# Mutating a nanobody against a bacteriocin immunity protein

The target was a bacterial protein, the bacteriocin immunity protein: MKNNKFFNKILELTETALATPEIKKDKNLCEILEKVKDSAAKGEFYYDYKKEFQPAISGFTIRNGFSTPKVLLELLAEVKTPKAWSGL

The starting nanobody, numbered sequentially along its chain, was: EVQLVESGGGLVQPGGSLTLSCAASGFTDDDDPMAWYRQAPGKKRELVAGILFFDELYYDDSVKGRFTISRDNAKNSVYLQMNSLRAEDTAVYYCARSIYDGSPYSRQVWGQGTLVTVSS

Folding the sequences together gives this model.
Amino acid sequence: MKNNKFFNKILELTETALATPEIKKDKNLCEILEKVKDSAAKGEFYYDYKKEFQPAISGFTIRNGFSTPKVLLELLAEVKTPKAWSGL
Amino acid sequence: EVQLVESGGGLVQPGGSLTLSCAASGFTDDDDPMAWYRQAPGKKRELVAGILFFDELYYDDSVKGRFTISRDNAKNSVYLQMNSLRAEDTAVYYCARSIYDGSPYSRQVWGQGTLVTVSS
Repeated sequence: MKNNKFFNKILELTETALATPEIKKDKNLCEILEKVKDSAAKGEFYYDYKKEFQPAISGFTIRNGFSTPKVLLELLAEVKTPKAWSGL
Repeated sequence: EVQLVESGGGLVQPGGSLTLSCAASGFTDDDDPMAWYRQAPGKKRELVAGILFFDELYYDDSVKGRFTISRDNAKNSVYLQMNSLRAEDTAVYYCARSIYDGSPYSRQVWGQGTLVTVSS
């Protein structure tokens, strides 16, 4: 796969996030992280057509005492910058 | 090391306006999330407004359309513009900044607070 490094990085970040105790308690964030993980496992860019990814991380942060695991920031930066975000 | 100092509190009539300021000293990151909280007597401290990642703004429903949070990274400062003030806005207002200090989690640093009183 021509983007193997990128997808492997996304897999590592999503697996780390899903193993984080405070994140595991947030079902909405976990559902979205599973979608991102599944897309990366298939070697496919994640398309956030519903614009749900950043709001899920923001919602978690607000509920988590305004405390954000660094892995979520890294994931958000990687997902917001892929060239595929522009759609078709 | 990171210290926050709030200012701009005072007595104001209903319908009035105030601007709160929060100046930071010490090492800070321009991307640190910032928040304003308030605590009325006998009440729990509540989140009023915040600046999240990529400058995403959050407002509690009770203040939407009346309060505006902003930051000036050159002055290492955060502001809360409060318009159309109501008696229920009476509280001590606290600035908070989320920082990383070697942990994979952020923690909040708090100021000492500034009193806002809205009264006839």

Nothing here was measured, and all structures and outcomes are computed predictions.

## Candidate 1: Y100->R

In the binder's CDR3 loop, Y100 hydrogen-bonded to the backbone of target T68 and lay against target K70 and L73. With arginine there, the candidate ranked worse than the starting design, which remained the baseline. No reliable complex was predicted, but a positive charge may have been unwelcome beside target K70.

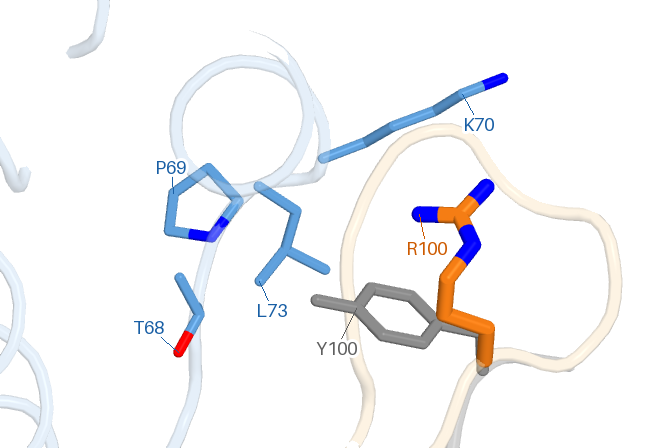
Y100->R is shown with the old side chain in gray, the new one in orange, and target T68, P69, K70 and L73 in blue. Each close-up shows one of several predicted models, with close polar atoms joined by dashes; the description keeps to bonds found in a majority of the models.

## Candidate 2: S98->F

Binder S98, also in CDR3, made a hydrogen bond to the backbone of target F66. Replacing it with phenylalanine was expected to reduce affinity. The binding geometry became uncertain, plausibly because the ring needed far more room and had no hydroxyl to offer.

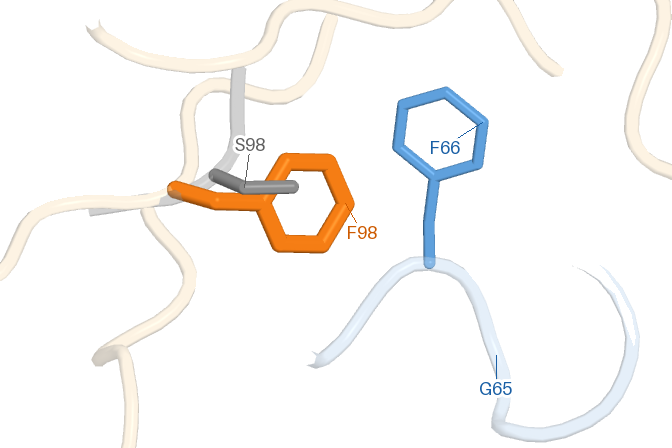
S98->F is shown beside target G65 and F66.

## Candidate 3: P104->Q

The backbone of binder P104 hydrogen-bonded to that of target K70. Glutamine was a predicted loss and left the nanobody without a clear placement. Backbone bonds depend on loop shape, so proline's rigidity may have held this part of CDR3 in position.

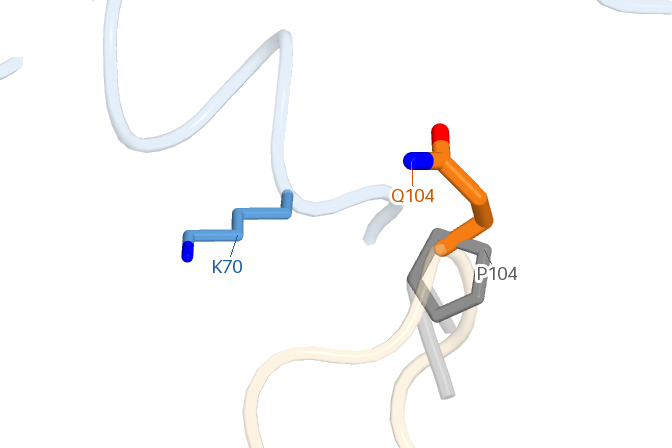
P104->Q is shown next to target K70.

## Candidate 4: Y105->I and S106->L

Binder Y105 rested on target P69, while binder S106 hydrogen-bonded to target S67 and the T68 backbone. Swapping in isoleucine and leucine was expected to hurt. No dependable structure emerged, and lost aromatic surface, a lost serine hydroxyl or both could have been responsible.

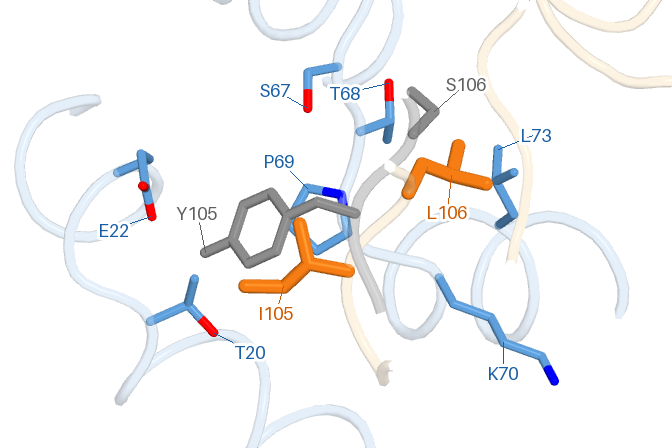
Y105->I and S106->L are shown near target S67, T68 and P69.

## Candidate 5: Y100->Q

Glutamine replaced binder Y100, which had bonded to the target's T68 backbone and touched its K70 and L73. The candidate ranked worse, and its contacts could not be assigned. Glutamine can form hydrogen bonds, but probably could not stand in for a hydroxyl held on a broad, rigid ring.

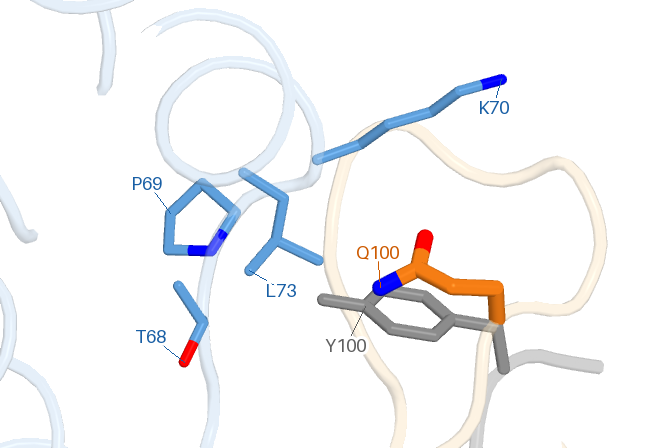
Y100->Q is shown with target T68, P69, K70 and L73.

## Candidate 6: G50->Y

G50, in the binder's CDR2, only grazed target F66. Introducing tyrosine brought a predicted loss, with no trustworthy model of the complex. A glycine with little contact does not always mark free space, and the ring may have crowded its neighbors.

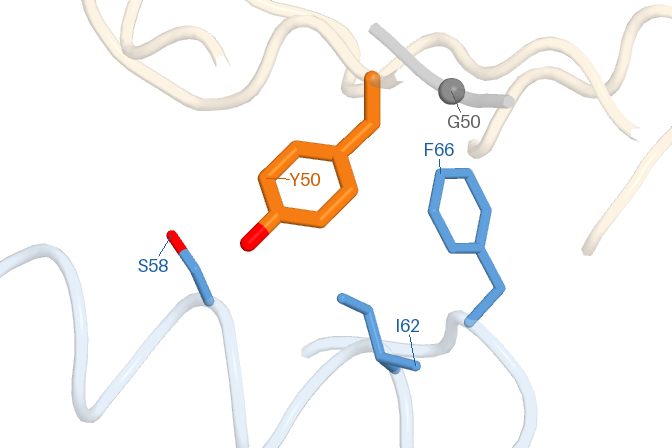
G50->Y is shown near target S58, I62 and F66.

## Candidate 7: Y58->F

Binder Y58 in CDR2 leaned on target I62, and mutation to phenylalanine removed only its hydroxyl. The ranking was essentially unchanged, so the baseline stayed. The new ring still met target I62, suggesting that this contact was mainly hydrophobic.

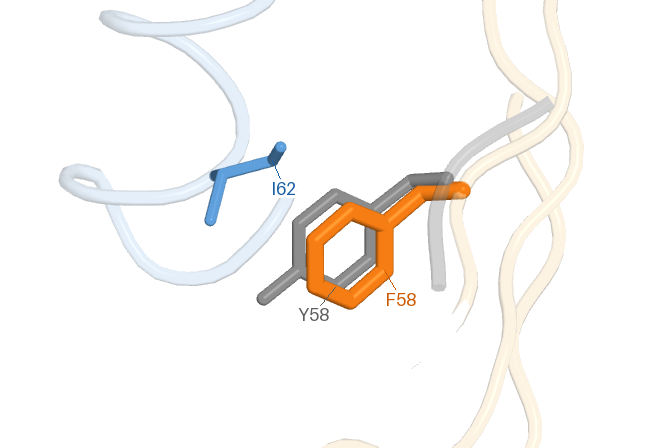
Y58->F is shown beside target I62.

## Candidate 8: Y100->V

Valine took the place of binder Y100 alongside target T68, K70 and L73. This was expected to reduce affinity, and no clear binding mode was found. Although hydrophobic, valine was probably too short to cover the same surface, and its side chain could not hydrogen-bond.

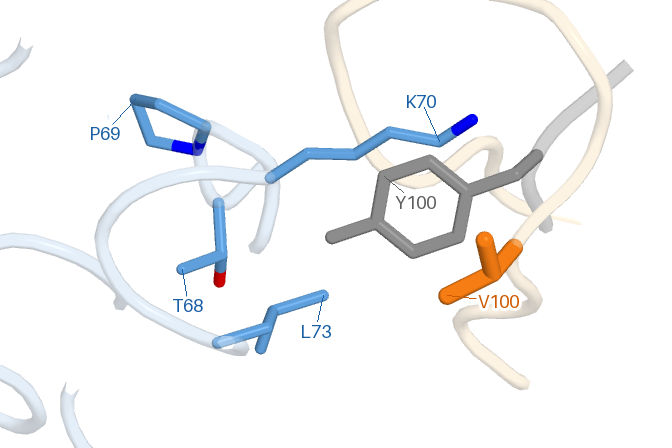
Y100->V is shown with target T68, P69, K70 and L73.

## Candidate 9: P33->L and L52->T

Binder P33 in CDR1 touched target F66, and binder L52 in CDR2 sat against target T61, I62 and F66. The double mutant ranked about level with the baseline and was not kept.

Both new residues contacted target F66, but the threonine no longer reached T61 or I62. Binder S106 gained a hydrogen bond to target S67, and binder Q108 gained one to the target's G65 backbone, perhaps offsetting the lost packing.

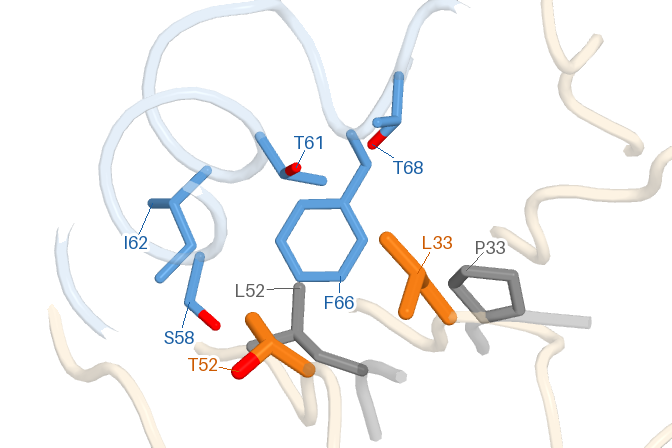
P33->L and L52->T are shown near target T61, I62 and F66.

## Candidate 10: M34->T and F54->Y

Binder M34 in CDR1 had only marginal contact with target F66, while binder F54 in CDR2 lay on the target's helical residues L76 and K80. Together, threonine and tyrosine gave a predicted gain, and this candidate became the baseline.

The threonine remained peripheral, whereas the tyrosine kept the old contacts and also reached target Q54. A polar ring tip may have suited that glutamine, but neither mutation was tested alone, so the credit belonged to the pair.

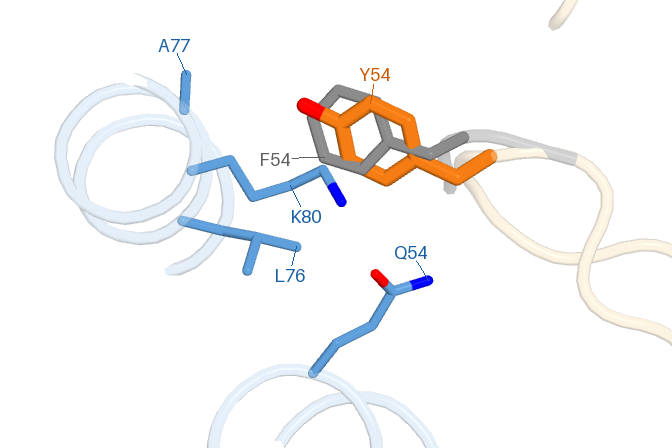
F54->Y is shown with target Q54, L76, A77 and K80.

## Candidate 11: L52->F

In this baseline, binder L52 nestled among target S58, T61, I62 and F66. Phenylalanine ranked far worse and yielded no reliable complex. Since the smaller threonine had been tolerated alongside P33->L, the likely problem was too much bulk in a confined space.

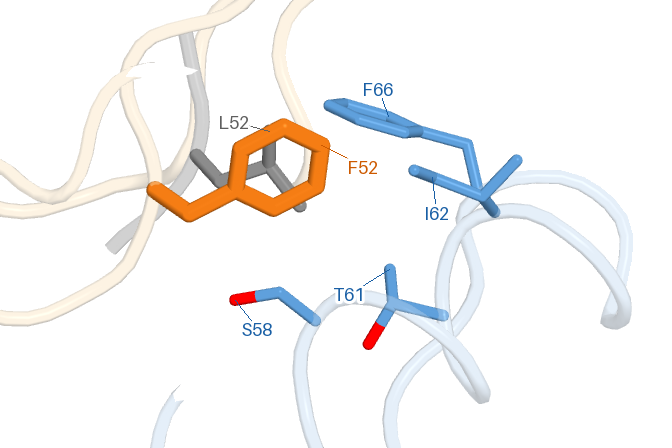
L52->F is shown among target S58, T61, I62 and F66.

## Candidate 12: Y105->W

Binder Y105 now contacted target T20 and P69. Tryptophan was expected to enhance affinity greatly and was carried into the baseline.

It retained those partners and added target E22, F60, S67 and T68, while binder E56 picked up a hydrogen bond to target Q54. The larger ring system seemed to bridge the target's loop and the nearby helical residues, covering surface that tyrosine had left open.

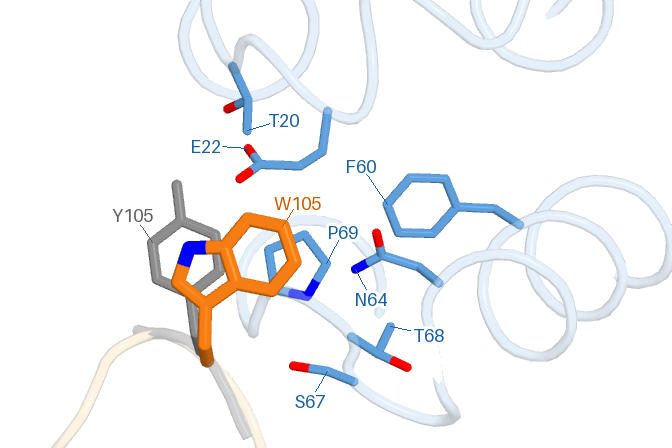
Y105->W is shown with target T20, E22, F60, S67, T68 and P69.

## Candidate 13: E56->D and W105->L

Binder E56 in CDR2 hydrogen-bonded to target Q54 and S58, and binder W105 covered the patch just described. Shortening them to aspartate and leucine was expected to hurt.

Aspartate bonded only to target S58, leucine kept only target S67, T68 and P69, and binder F53 lost touch with target I57. Reduced reach at either mutated position could have explained the result.

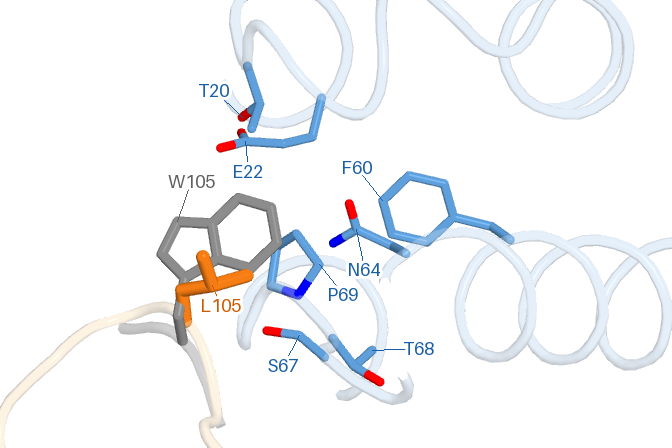
W105->L is shown with target T20, E22, F60, S67, T68 and P69.

## Candidate 14: W105->Q

Binder W105, spanning target T20, E22, F60 and S67 through P69, was changed to glutamine. The predicted loss was large.

Glutamine hydrogen-bonded to target S67 but gave up the broad packing. Binder E56 also lost its bond to target Q54, and binder Q108 its contact with target F66. A polar bond was apparently a poor trade for burying a large aromatic face.

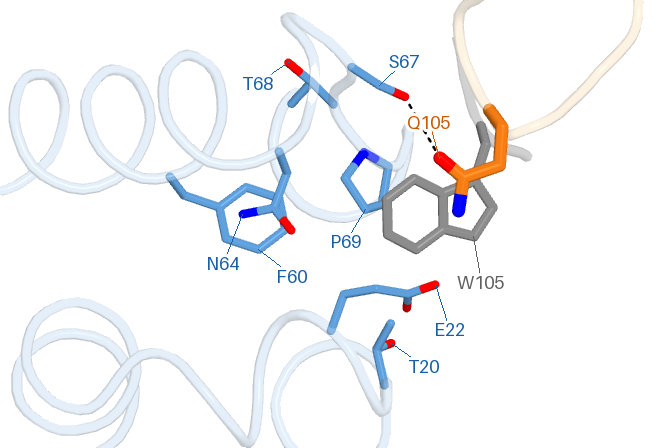
W105->Q is shown with target T20, E22, F60, S67, T68 and P69.

## Candidate 15: S98->G and Y100->M

Binder S98 and Y100 hydrogen-bonded to the target backbone at F66 and T68, respectively. With glycine and methionine, the candidate ranked far worse and could not be placed with confidence. Removing both hydroxyls may have loosened CDR3 from the target loop, though their separate effects were unknown.

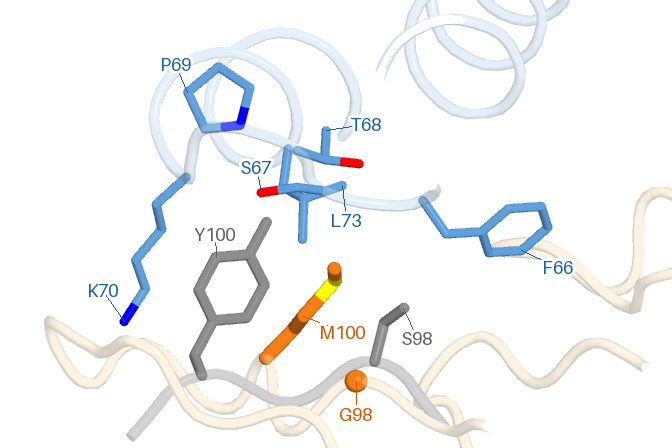
S98->G and Y100->M are overlaid on the earlier design's pose, near target F66, T68, K70 and L73.

## Candidate 16: A35->G and Y100->F

Binder A35 in CDR1 touched target F66, and binder Y100 bonded to the target's T68 backbone. Trimming them to glycine and phenylalanine was expected to reduce affinity sharply.

Glycine hardly reached target F66, and phenylalanine lay along target T68, P69, K70 and L73 without the hydrogen bond. Extra packing by binder L47 and F53 did not compensate. The missing methyl, the missing hydroxyl or both probably mattered.

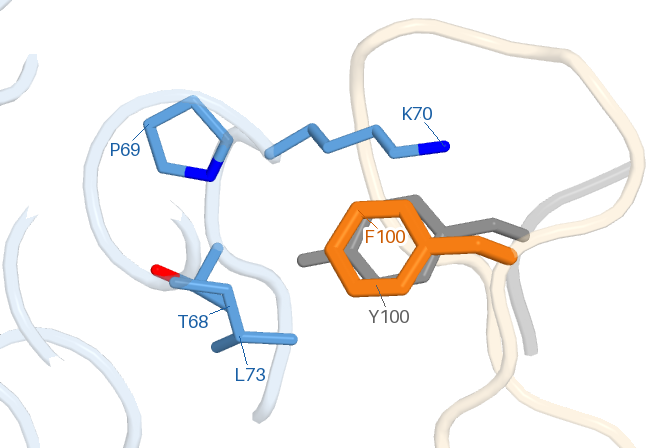
Y100->F is shown with target T68, P69, K70 and L73.

## Candidate 17: Q108->I

Binder Q108, late in CDR3, lay against target F66. With isoleucine the candidate ranked better and became the baseline.

The new side chain still met target F66, and its nonpolar surface probably suited that ring better than an amide had. Binder S98 also gained packing there, while the binder's framework residue L47 traded target F66 for I62. Binder E56 lost its bond to target Q54.

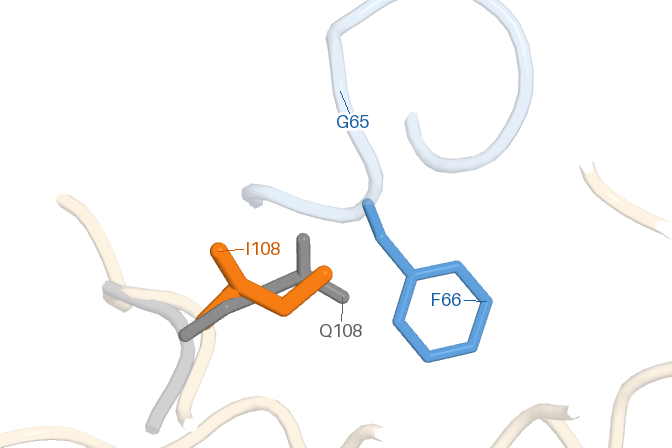
Q108->I is shown beside target G65 and F66.

## Candidate 18: T34->I and F53->R

Binder T34 only brushed target F66. Binder F53 contacted target I57, T68 and L73, and its backbone hydrogen-bonded to target Q54. Substituting isoleucine and arginine produced a predicted loss.

Isoleucine stayed marginal, and arginine retained only target L73. A charged group may have fitted this largely hydrophobic patch poorly, although a contribution from T34->I could not be excluded.

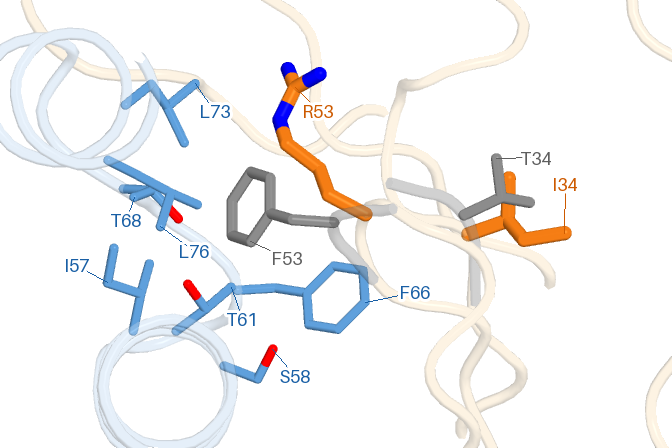
T34->I and F53->R are shown near target I57, F66, T68 and L73.

## Candidate 19: E56->T

Binder E56 now hydrogen-bonded only to target S58. Threonine was expected to hurt, so glutamate stayed. The shorter residue bonded to target Q54 instead, and binder Y54 lost contact with target K80. Glutamate's reach may have helped seat CDR2 against the target helices.

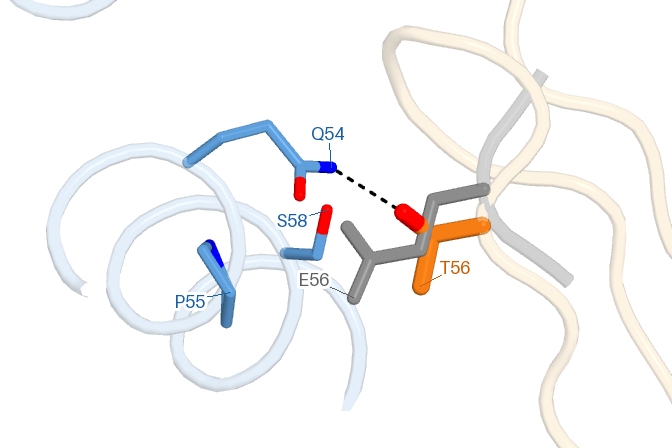
E56->T is shown near target Q54, P55 and S58.

## The resulting design

The best design overall was candidate 17, which carried M34->T, F54->Y, Y105->W and Q108->I. It ranked far better than the start, and its interface was predicted with confidence.

Its sequence was: EVQLVESGGGLVQPGGSLTLSCAASGFTDDDDPTAWYRQAPGKKRELVAGILFYDELYYDDSVKGRFTISRDNAKNSVYLQMNSLRAEDTAVYYCARSIYDGSPWSRIVWGQGTLVTVSS

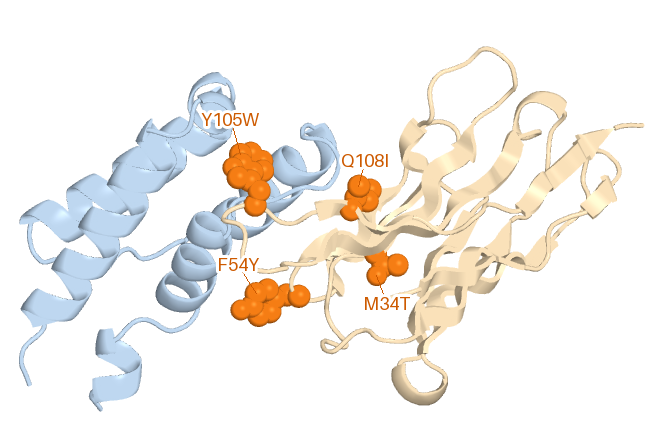
The whole complex is shown with the target in pale blue, the binder in pale orange, and side chains that differ from the start as orange spheres.

## What this target wants from a binder

The predictions favored a CDR3 that gripped the target loop from F66 to K70. Binder S98, Y100 and S106 supplied hydroxyls for bonding to its backbone, P104 added a backbone link, and position 105 did best with a large aromatic, tryptophan. Around target F66, the preferred binder offered the nonpolar side chains of P33, A35, L52 and I108.

Against the target helices, the predictions favored aromatic rings at binder positions 53 and 54 and glutamate at 56, although the evidence for 53 and 54 came from paired mutations. Either tyrosine or phenylalanine served at binder position 58.

They argued against bulky rings at binder positions 50, 52 and 98, smaller side chains at 56 and 105, glutamine at 104, and probably arginine at 53. Every candidate that replaced binder Y100 ranked worse, so the predictions favored keeping that tyrosine.